# Shaping a minibinder against RecX

How do you cover an exposed hydrophobic patch when charged side chains crowd its rim? That is the problem posed by this site on the regulatory protein RecX from unclassified Acidobacteriota. Leucines and a phenylalanine offer nonpolar surface, but the lysines, arginines and acidic residues around them need either water or a suitable partner.

The target sequence is: MNEIYGHALKLLSARDYTVAKLREKLEAKFGRVPDEVLDRLIRKRFLDDRRFAENYVDKRKNRGAVALREELLARGVEADLAGEILAGSGWPSLPDAVKAKMNDWNLRAPLQSRDAGRLFRALLRLGYDEDAIREEIERLEQ

The starting design, a helical minibinder of 90 residues, is: SRRAKAKEKMKKALQEQLKNEQAGILARVPIAVEEAKFLADESGKITKEEAVEKLKKVMAQLIKNLGGSEEENKKFEEEVNKAIDEVAAQ

Folding the sequences together gives this model.
């Protein structure tokens, strides 16, 4: 326990982790990791998946919610928590992002095909869901 | 001029990066103090107080490596040392 706990503190002093990712890293080095190690870190607030997810999205304001969700899941944030964070973070919904882009580019509905394609690619680059983008753009072309 | 505008943009980007790195150091102070005290107790070779003082020296070197001016680094080091002392007193 002491050796594993000390190494966990070393890792956390360098960067933040989710519980799952820290466990994975410790298991790779030590094999079995007693639950008490992680429980102690959680009690001291050195591990906190909500804090991790909130900080992660706050630092990436140029990414759409679909991309951020995938990134959070890959980093060990549970699906329900990732959904909660993204719903409450104030990140632009797809309609709001579309409105902002149209205002910035001085575009009006109905969109010409050139502008629709340009808008589609920009939103895709930001990580919004492709099918959602297509549906929204199709509505604006009408 | 284009050269002057590009130089100002680079300067702003470097200052923002420095600010972010400084915030990261401050955020890690509680964990670093816990680690220093834990390792002192586990080894039995130095006191917790000695370990905290060694942490300040390590932090001073990290701050120096951030690339700020010597004056900025000294100001930030004072801030970090105060944070370390506050956490260590808990």
């Amino acid at each position: 326990m002491n050796e594993i706990y000390g190494h966990a503190l070393k890792l956390l002093s360098a960067r933040d982790y989710t519980v799952a990712k820290l466990r994975e890293k410790l298991e790779a080095k030590f094999g079995r990791v007693p639950d008490e190690v992680l429980d102690r870190l959680i009690r001291k607030r050195f591990l906190d998946d909500r804090r991790f997810a909130e900080n992660y999205v706050d630092k990436r304001k140029n990414r759409g919610a679909v991309a951020l969700r995938e990134e959070l899941l890959a980093r060990g944030v549970e699906a329900d928590l990732a959904g909660e964070i993204l719903a409450g973070s104030g990140w632009p919904s797809l309609p709001d992002a579309v409105k902002a882009k149209m205002n910035d580019w001085n575009l009006r509905a109905p969109l010409q095909s050139r502008d629709a394609g340009r808008l589609f690619r920009a939103l895709l680059r930001l990580g919004y869901d492709e099918d959602a983008i297509r549906e929204e753009i199709e509505r604006l072309e009408q | 001029s284009r050269r002057a505008k590009a130089k100002e943009k680079m300067k702003k980007a470097l200052q923002e990066q420095l600010k972010n790195e400084q915030a990261g150091i401050l955020a890690r102070v509680p964990i670093a103090v816990e680690e220093a005290k834990f390792l002192a107790d586990e080894s039995g070779k130095i006191t917790k107080e000695e370990a905290v003082e060694k942490l300040k020296k390590v932090m001073a070197q990290l701050i120096k490596n951030l690339g700020g001016s010597e004056e900025e680094n000294k100001k930030f080091e004072e801030e970090v040392n105060k944070a370390i002392d506050e956490v260590a007193a808990q």

Binding has not been measured, and every structure and outcome here is a computer prediction. At each step, a script applies one or more mutations to the best design so far, called the parent. Mutations always refer to the binder.

## Helix 1 and the target's N-terminal helix

Is the version with P30E, E34S and E35D predicted to be a better binder than the starting design? No, it is a far poorer one. In the parent, binder E34 hydrogen-bonds to target Y5, forms a salt bridge with target K44 and lies against target L9 and F46. Binder E35 rests on target L9 and K10, while binder P30 grazes target F46. The variant cannot be placed reliably on the target. Serine is probably too short to replace E34, but any of these mutations could contribute, and none is kept.

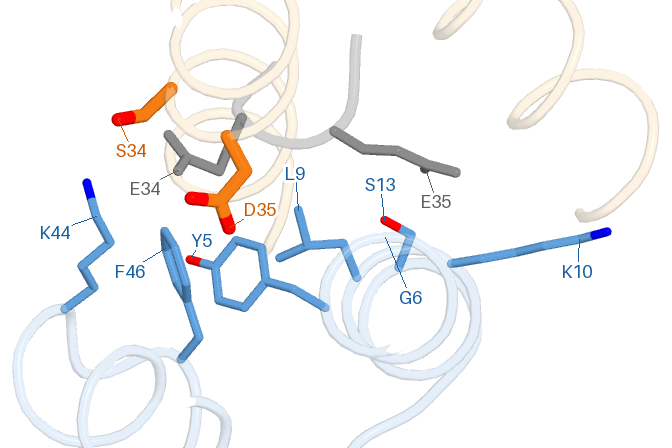
E34S and E35D, with old side chains in gray, new ones in orange and target residues, including Y5, L9, K10 and K44, in blue. Each close-up shows one of several predicted models, with close polar atoms joined by dashes; the text counts only contacts that most of the models share.

Is E35Y likely to make the binder stickier toward the target? Yes, it is predicted to be far stickier. Tyrosine lies against target L9 and K10, just as glutamate does, and binder F38 loses its contact with target Y5, so the partners alone do not explain the gain. A plausible reading is that an aromatic ring covers the leucine and the lysine's hydrocarbon stem better, without taking a charge out of water. E35Y is carried forward.

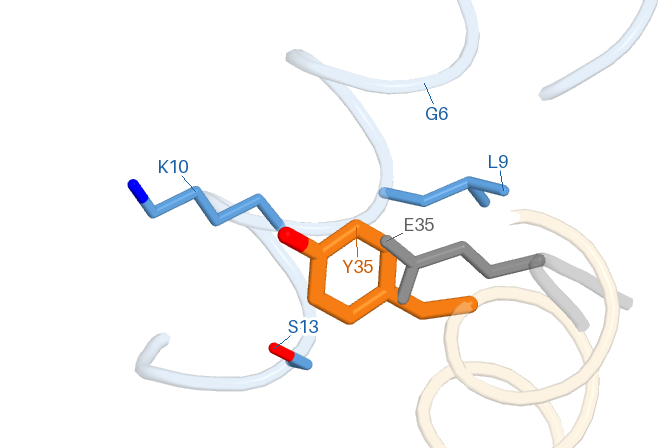
E35Y beside target G6, L9, K10 and S13.

Do A27E and F38Y strengthen binding? Yes, predicted binding is stronger. Binder A27 has no lasting partner, whereas glutamate reaches target N55 and forms a hydrogen bond. At binder position 38, tyrosine stays against target N2 and G6 but gives up phenylalanine's contact with target L9. The new bond may help, as may a more polar ring at the rim, but their effects cannot be separated. Both mutations join the parent.

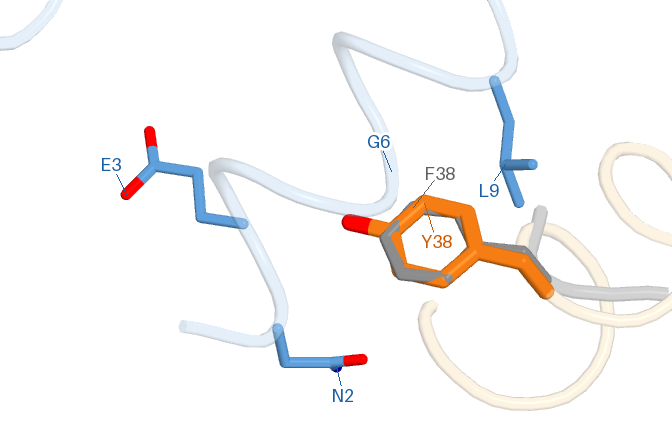
F38Y beside target N2, E3, G6 and L9.

## The central patch and the scaffold around it

Judge the variant with E8V, Q22F and M59Q: does binding drop? No, it is predicted to hold steady. Binder positions 8 and 22 in helix 1 and 59 in helix 2 make no consistent contact with the target before or after, which probably explains why such large changes in chemistry matter so little. The parent stays.

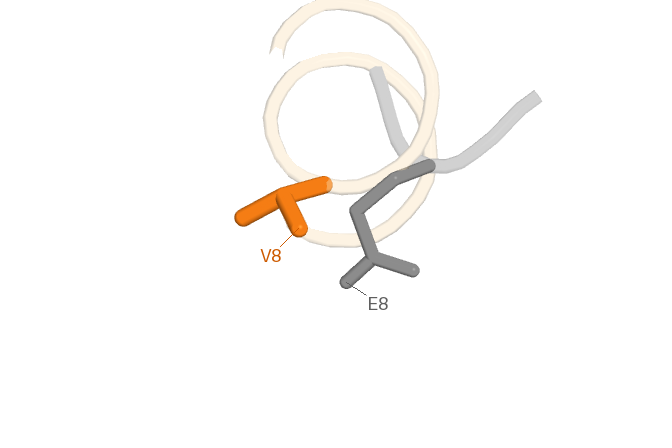
E8V, with no target residue near enough to draw.

Is the version with E27D, I31K and Y35F a better binder than the parent? No, it is predicted to be far poorer. Binder I31 nestles among target L9, L12, S13 and F46. Lysine keeps only L12 and F46 of these, and brings its positive charge close to target R51. The shorter binder D27 only brushes target N55, while binder F35 retains the tyrosine's partners. Binder R28 and E34 also stop resting against target R15 and Y5, respectively. A charge in the hydrophobic patch is a reasonable suspect, though it is not tested alone.

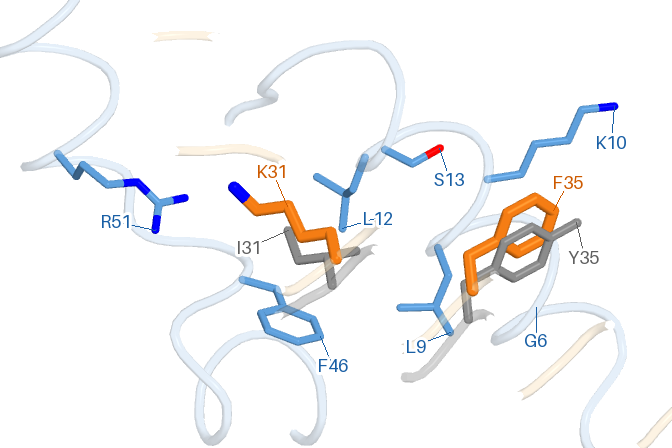
I31K and Y35F among target L9, K10, L12, F46 and R51.

Are E27G, E34F and Y35D likely to make the binder stickier? No, it is expected to be far less sticky. The mutations remove the hydrogen bond to target N55, the ring over target L9 and K10, and the carboxylate of binder E34, which in this parent pairs with target R40 as well as K44. No dependable complex emerges, so what the new side chains touch is unknown.

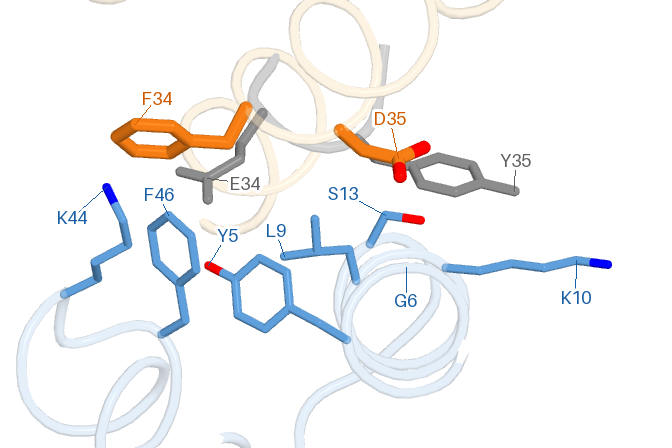
E34F and Y35D laid onto the parent's pose, near target Y5, L9, K10, K44 and F46.

Do M59Q and V87Q strengthen binding? No, computed binding stays about the same. These binder positions, in helices 2 and 3, lie away from the target whether they carry nonpolar side chains or glutamine, so there is presumably little at the interface to gain or lose. The parent is unchanged.

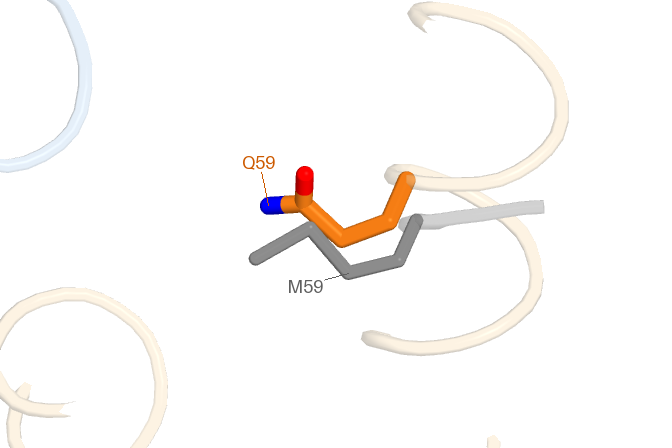
M59Q, with no target residue within drawing distance.

## The target's loop and the neighbouring helical face

Consider the R28Q variant: does binding drop? Yes, predicted binding drops sharply. Binder R28, in helix 1, hydrogen-bonds to the backbone of target S13 and stretches along target S13, A14 and R15, where a helix gives way to a loop. Glutamine merely skims target L12 and S13. The effect also spreads, as binder E27 loses its bond to target N55 and binder I31 loses target L9. Since this mutation comes alone, the loss belongs to it, and it suggests that arginine's reach and hydrogen bonding help seat this whole stretch of helix.

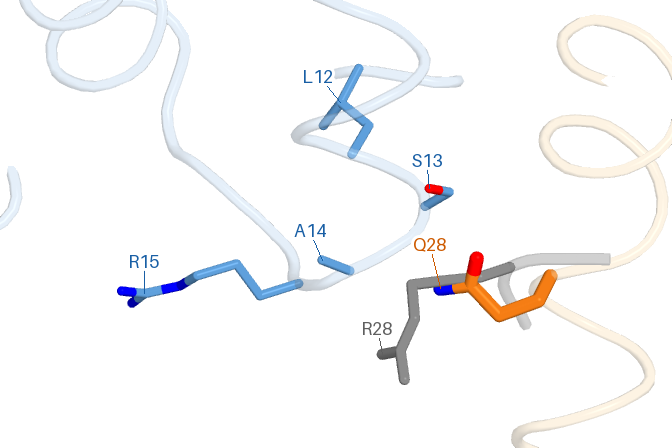
R28Q beside target L12, S13, A14 and R15.

Is the version with E27R, A32E and E34R a better binder than the parent? No, it is modelled as a far poorer one. Arginines replace the glutamates that engage target N55 and target Y5, R40 and K44, while a glutamate replaces an alanine that just reaches target S13. The variant has no trustworthy placement. Repulsion between binder R34 and the target's basic residues would make chemical sense, but the other mutations may share the blame.

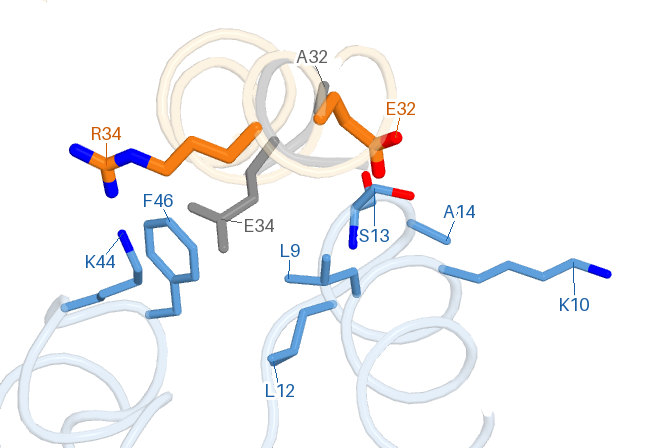
E34R and A32E laid onto the parent's pose, near target L9, S13, K44 and F46.

Are E34M and Y38M likely to make the binder stickier? No, the prediction is that it becomes far less sticky. Methionine could supply nonpolar surface at binder position 34, but it cannot reproduce glutamate's salt bridges to target R40 and K44. At binder position 38, a flexible chain replaces the ring lying over target N2 and G6. Either loss might matter, and the modelled complex is too uncertain to show new contacts.

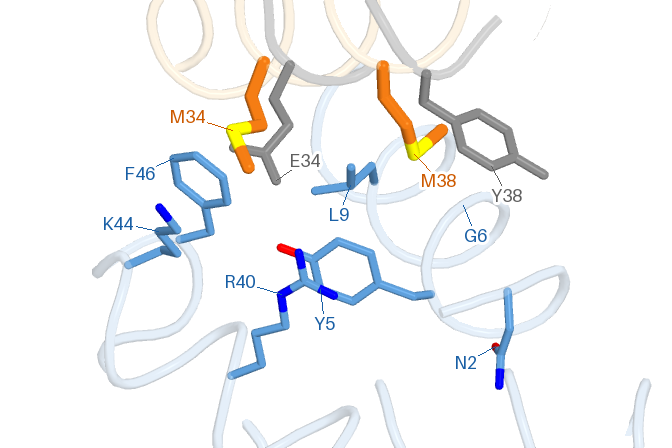
E34M and Y38M with target N2, Y5, G6, R40 and K44.

Do Q22F and L62K strengthen binding? No, predicted binding is about the same. Binder position 22 again finds no regular partner. In helix 2, binder L62 has none either, and the lysine replacing it only grazes target S13, apparently too lightly to matter. The parent is retained.

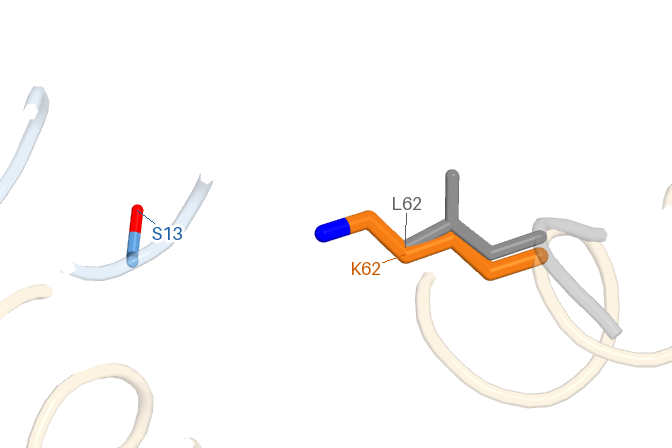
L62K near target S13.

Judge the variant with I31P, M59Q and L62K: does binding drop? No, predicted binding climbs. Proline at binder position 31 keeps isoleucine's contacts with target L12, S13 and F46 but lets go of target L9. Binder Q59 stays clear of the target, and binder K62 just brushes target S13.

These contacts do not explain the gain. Proline usually strains a helix, although its compact nonpolar ring may fit this spot well. M59Q and L62K each appear in an earlier neutral step, but I31P is never tried alone, so the credit stays with the combination. All three mutations pass into the new parent.

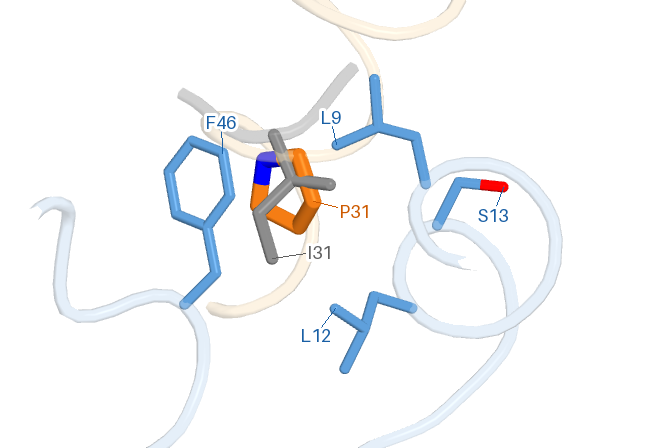
I31P among target L9, L12, S13 and F46.

## The binder's N-terminal end and the edges of the patch

Is the version with K5E and I46Y a better binder than the parent? No, they are predicted to be on par. Binder position 5 trades a faint touch on target N103 for one on target N106, and binder position 46, in a loop, remains out of contact. Binder E27 loses its hydrogen bond to target N55 at no evident cost, which suggests that this bond is dispensable here. Neither mutation is kept.

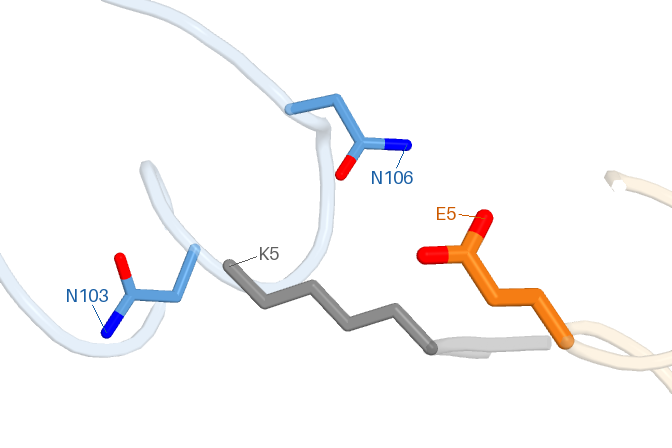
K5E near target N103 and N106.

Is R2K likely to make the binder stickier? No, its predicted grip is essentially unchanged. The swap preserves a positive charge at the start of helix 1, and neither side chain holds a contact with the target. Arginine stays.

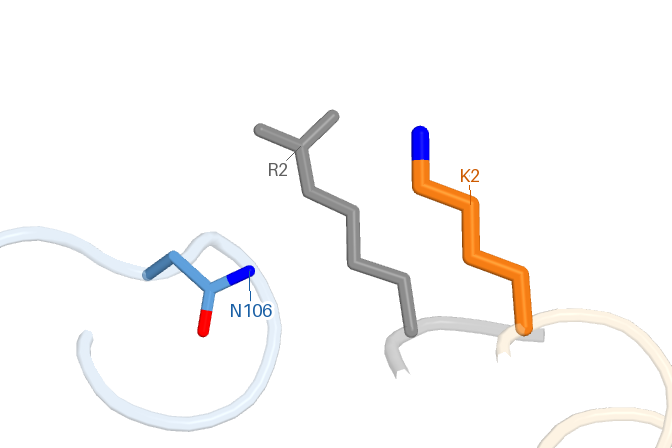
R2K with target N106.

Do E27D and P30L strengthen binding? No, modelled binding gets weaker. Aspartate at binder position 27 loses the bond to target N55 and sits near the like charge of target D16. Leucine at binder position 30 leans on target F46, as proline does, but binder P31 loses that partner. Binder E34 also loses its hydrogen bond to target Y5 and its salt bridge to target R40. Charge repulsion, a bulkier residue nudging the helix, or both could be responsible.

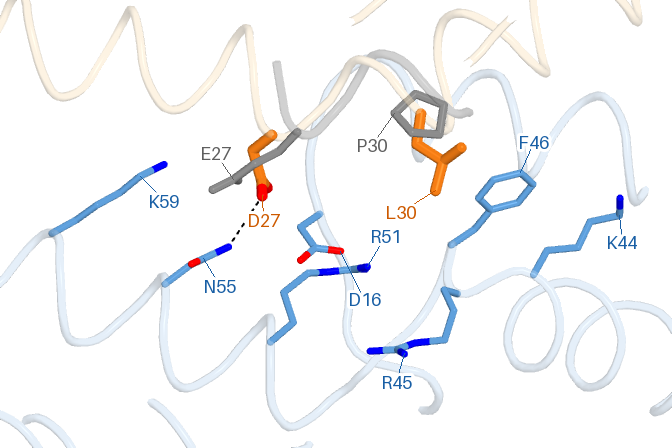
E27D and P30L among target D16, K44, F46, R51 and N55.

Take the variant with E34M and Y38N: does binding drop? Yes, it is predicted to drop steeply. Binder M34 still lies against target L9 and F46, but glutamate's links to target Y5, R40 and K44 are gone. Binder N38 leaves target N2 and G6 and only skims target L9. This suggests that nonpolar contact is not enough at position 34, although the missing ring at position 38 may also account for the loss.

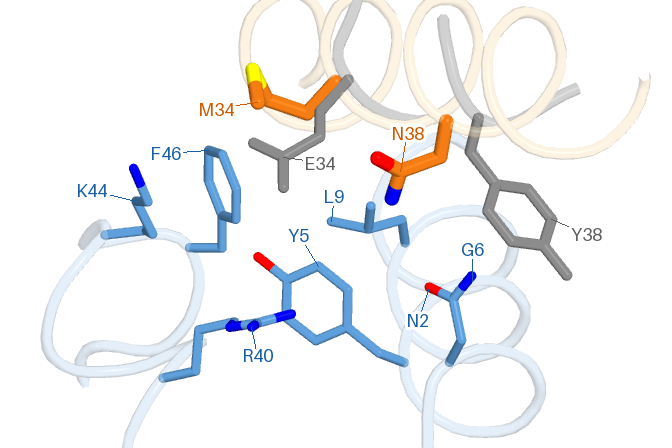
E34M and Y38N with target N2, Y5, L9, R40, K44 and F46.

Is the version with R2Y, R28Y and A32E a better binder than the parent? No, it is computed to be far poorer. In this parent, binder R28 hydrogen-bonds to the backbone of target L12 and R15 and forms a salt bridge with target D16, despite the nearby positive charge of target R51. Binder A32 sits against target S13, and binder R2 has no steady partner. Tyrosine probably cannot replace the network around position 28, and glutamate may crowd position 32, but the variant yields no reliable complex in which to check either idea.

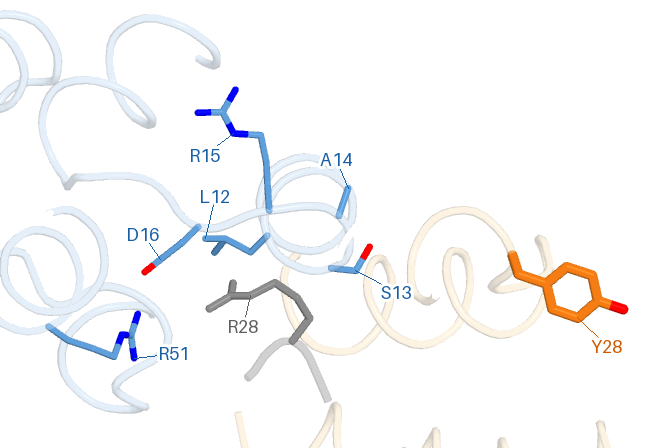
R28Y laid onto the parent's pose, near target L12, S13, R15, D16 and R51.

Is K5H likely to make the binder stickier? No, binding is expected to stay about level. Lysine makes glancing contact with target N103, and histidine does the same with target D104. As with glutamate earlier, binder position 5 seems too peripheral to matter, and the parent stands.

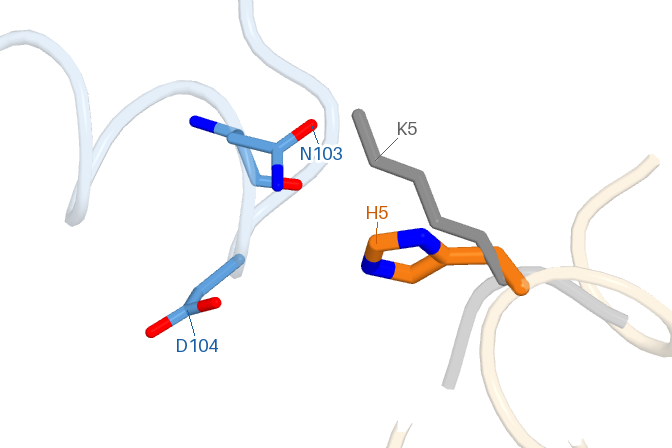
K5H near target N103 and D104.

Does N20L strengthen binding? No, predicted binding stays about the same. Asparagine and leucine at this helix 1 position both rest against target K59. They are similar in size, so the contact may depend little on polarity. The mutation is not adopted.

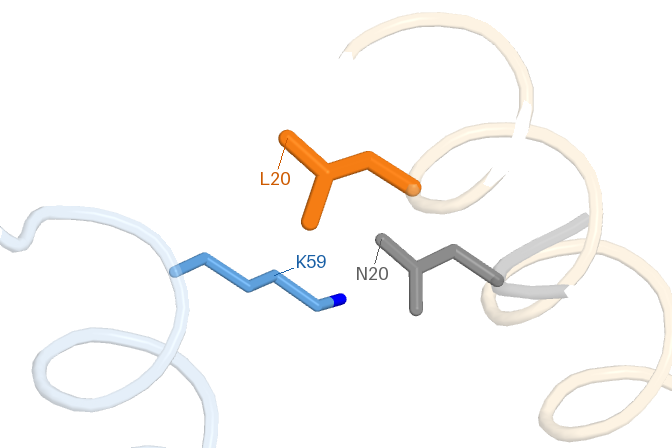
N20L beside target K59.

## The whole interface

The best design combines A27E, I31P, E35Y, F38Y, M59Q and L62K. It is predicted to bind far better than the starting design, and its interface is modelled with confidence.

Its sequence is: SRRAKAKEKMKKALQEQLKNEQAGILERVPPAVEYAKYLADESGKITKEEAVEKLKKVQAQKIKNLGGSEEENKKFEEEVNKAIDEVAAQ

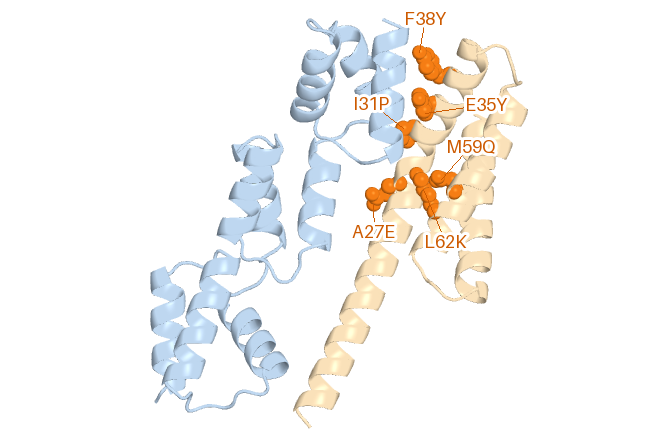
The final complex, with the target in pale blue, the binder in pale orange and side chains that differ from the start as orange spheres.

The predictions favor a binder whose first helix covers the target's hydrophobic patch and meets the charges on either side. At one edge they favor arginine at binder position 28, reaching the target's backbone and D16. At the other they favor glutamate at binder position 34, facing target Y5, R40 and K44. Every variant lacking that glutamate fares far worse, though each carries other mutations too.

In the centre, the favored design has compact nonpolar residues at binder positions 30 to 32, against target L12, S13 and F46. Tyrosine at binder position 35, over target L9 and K10, gives the clearest individual gain. Binder E27 and Y38 are favored as a pair, facing target N55 and target N2 and G6, respectively. Farther out, binder K9 forms a salt bridge with target D104, but its value is untested.

The predictions argue against replacing binder R28 or E34. Less directly, they discourage putting charged side chains at binder positions 30 to 32, or aspartate at 27 or 35. They show little to gain from the mutations tried at outlying binder positions such as 2, 5, 20 and 22.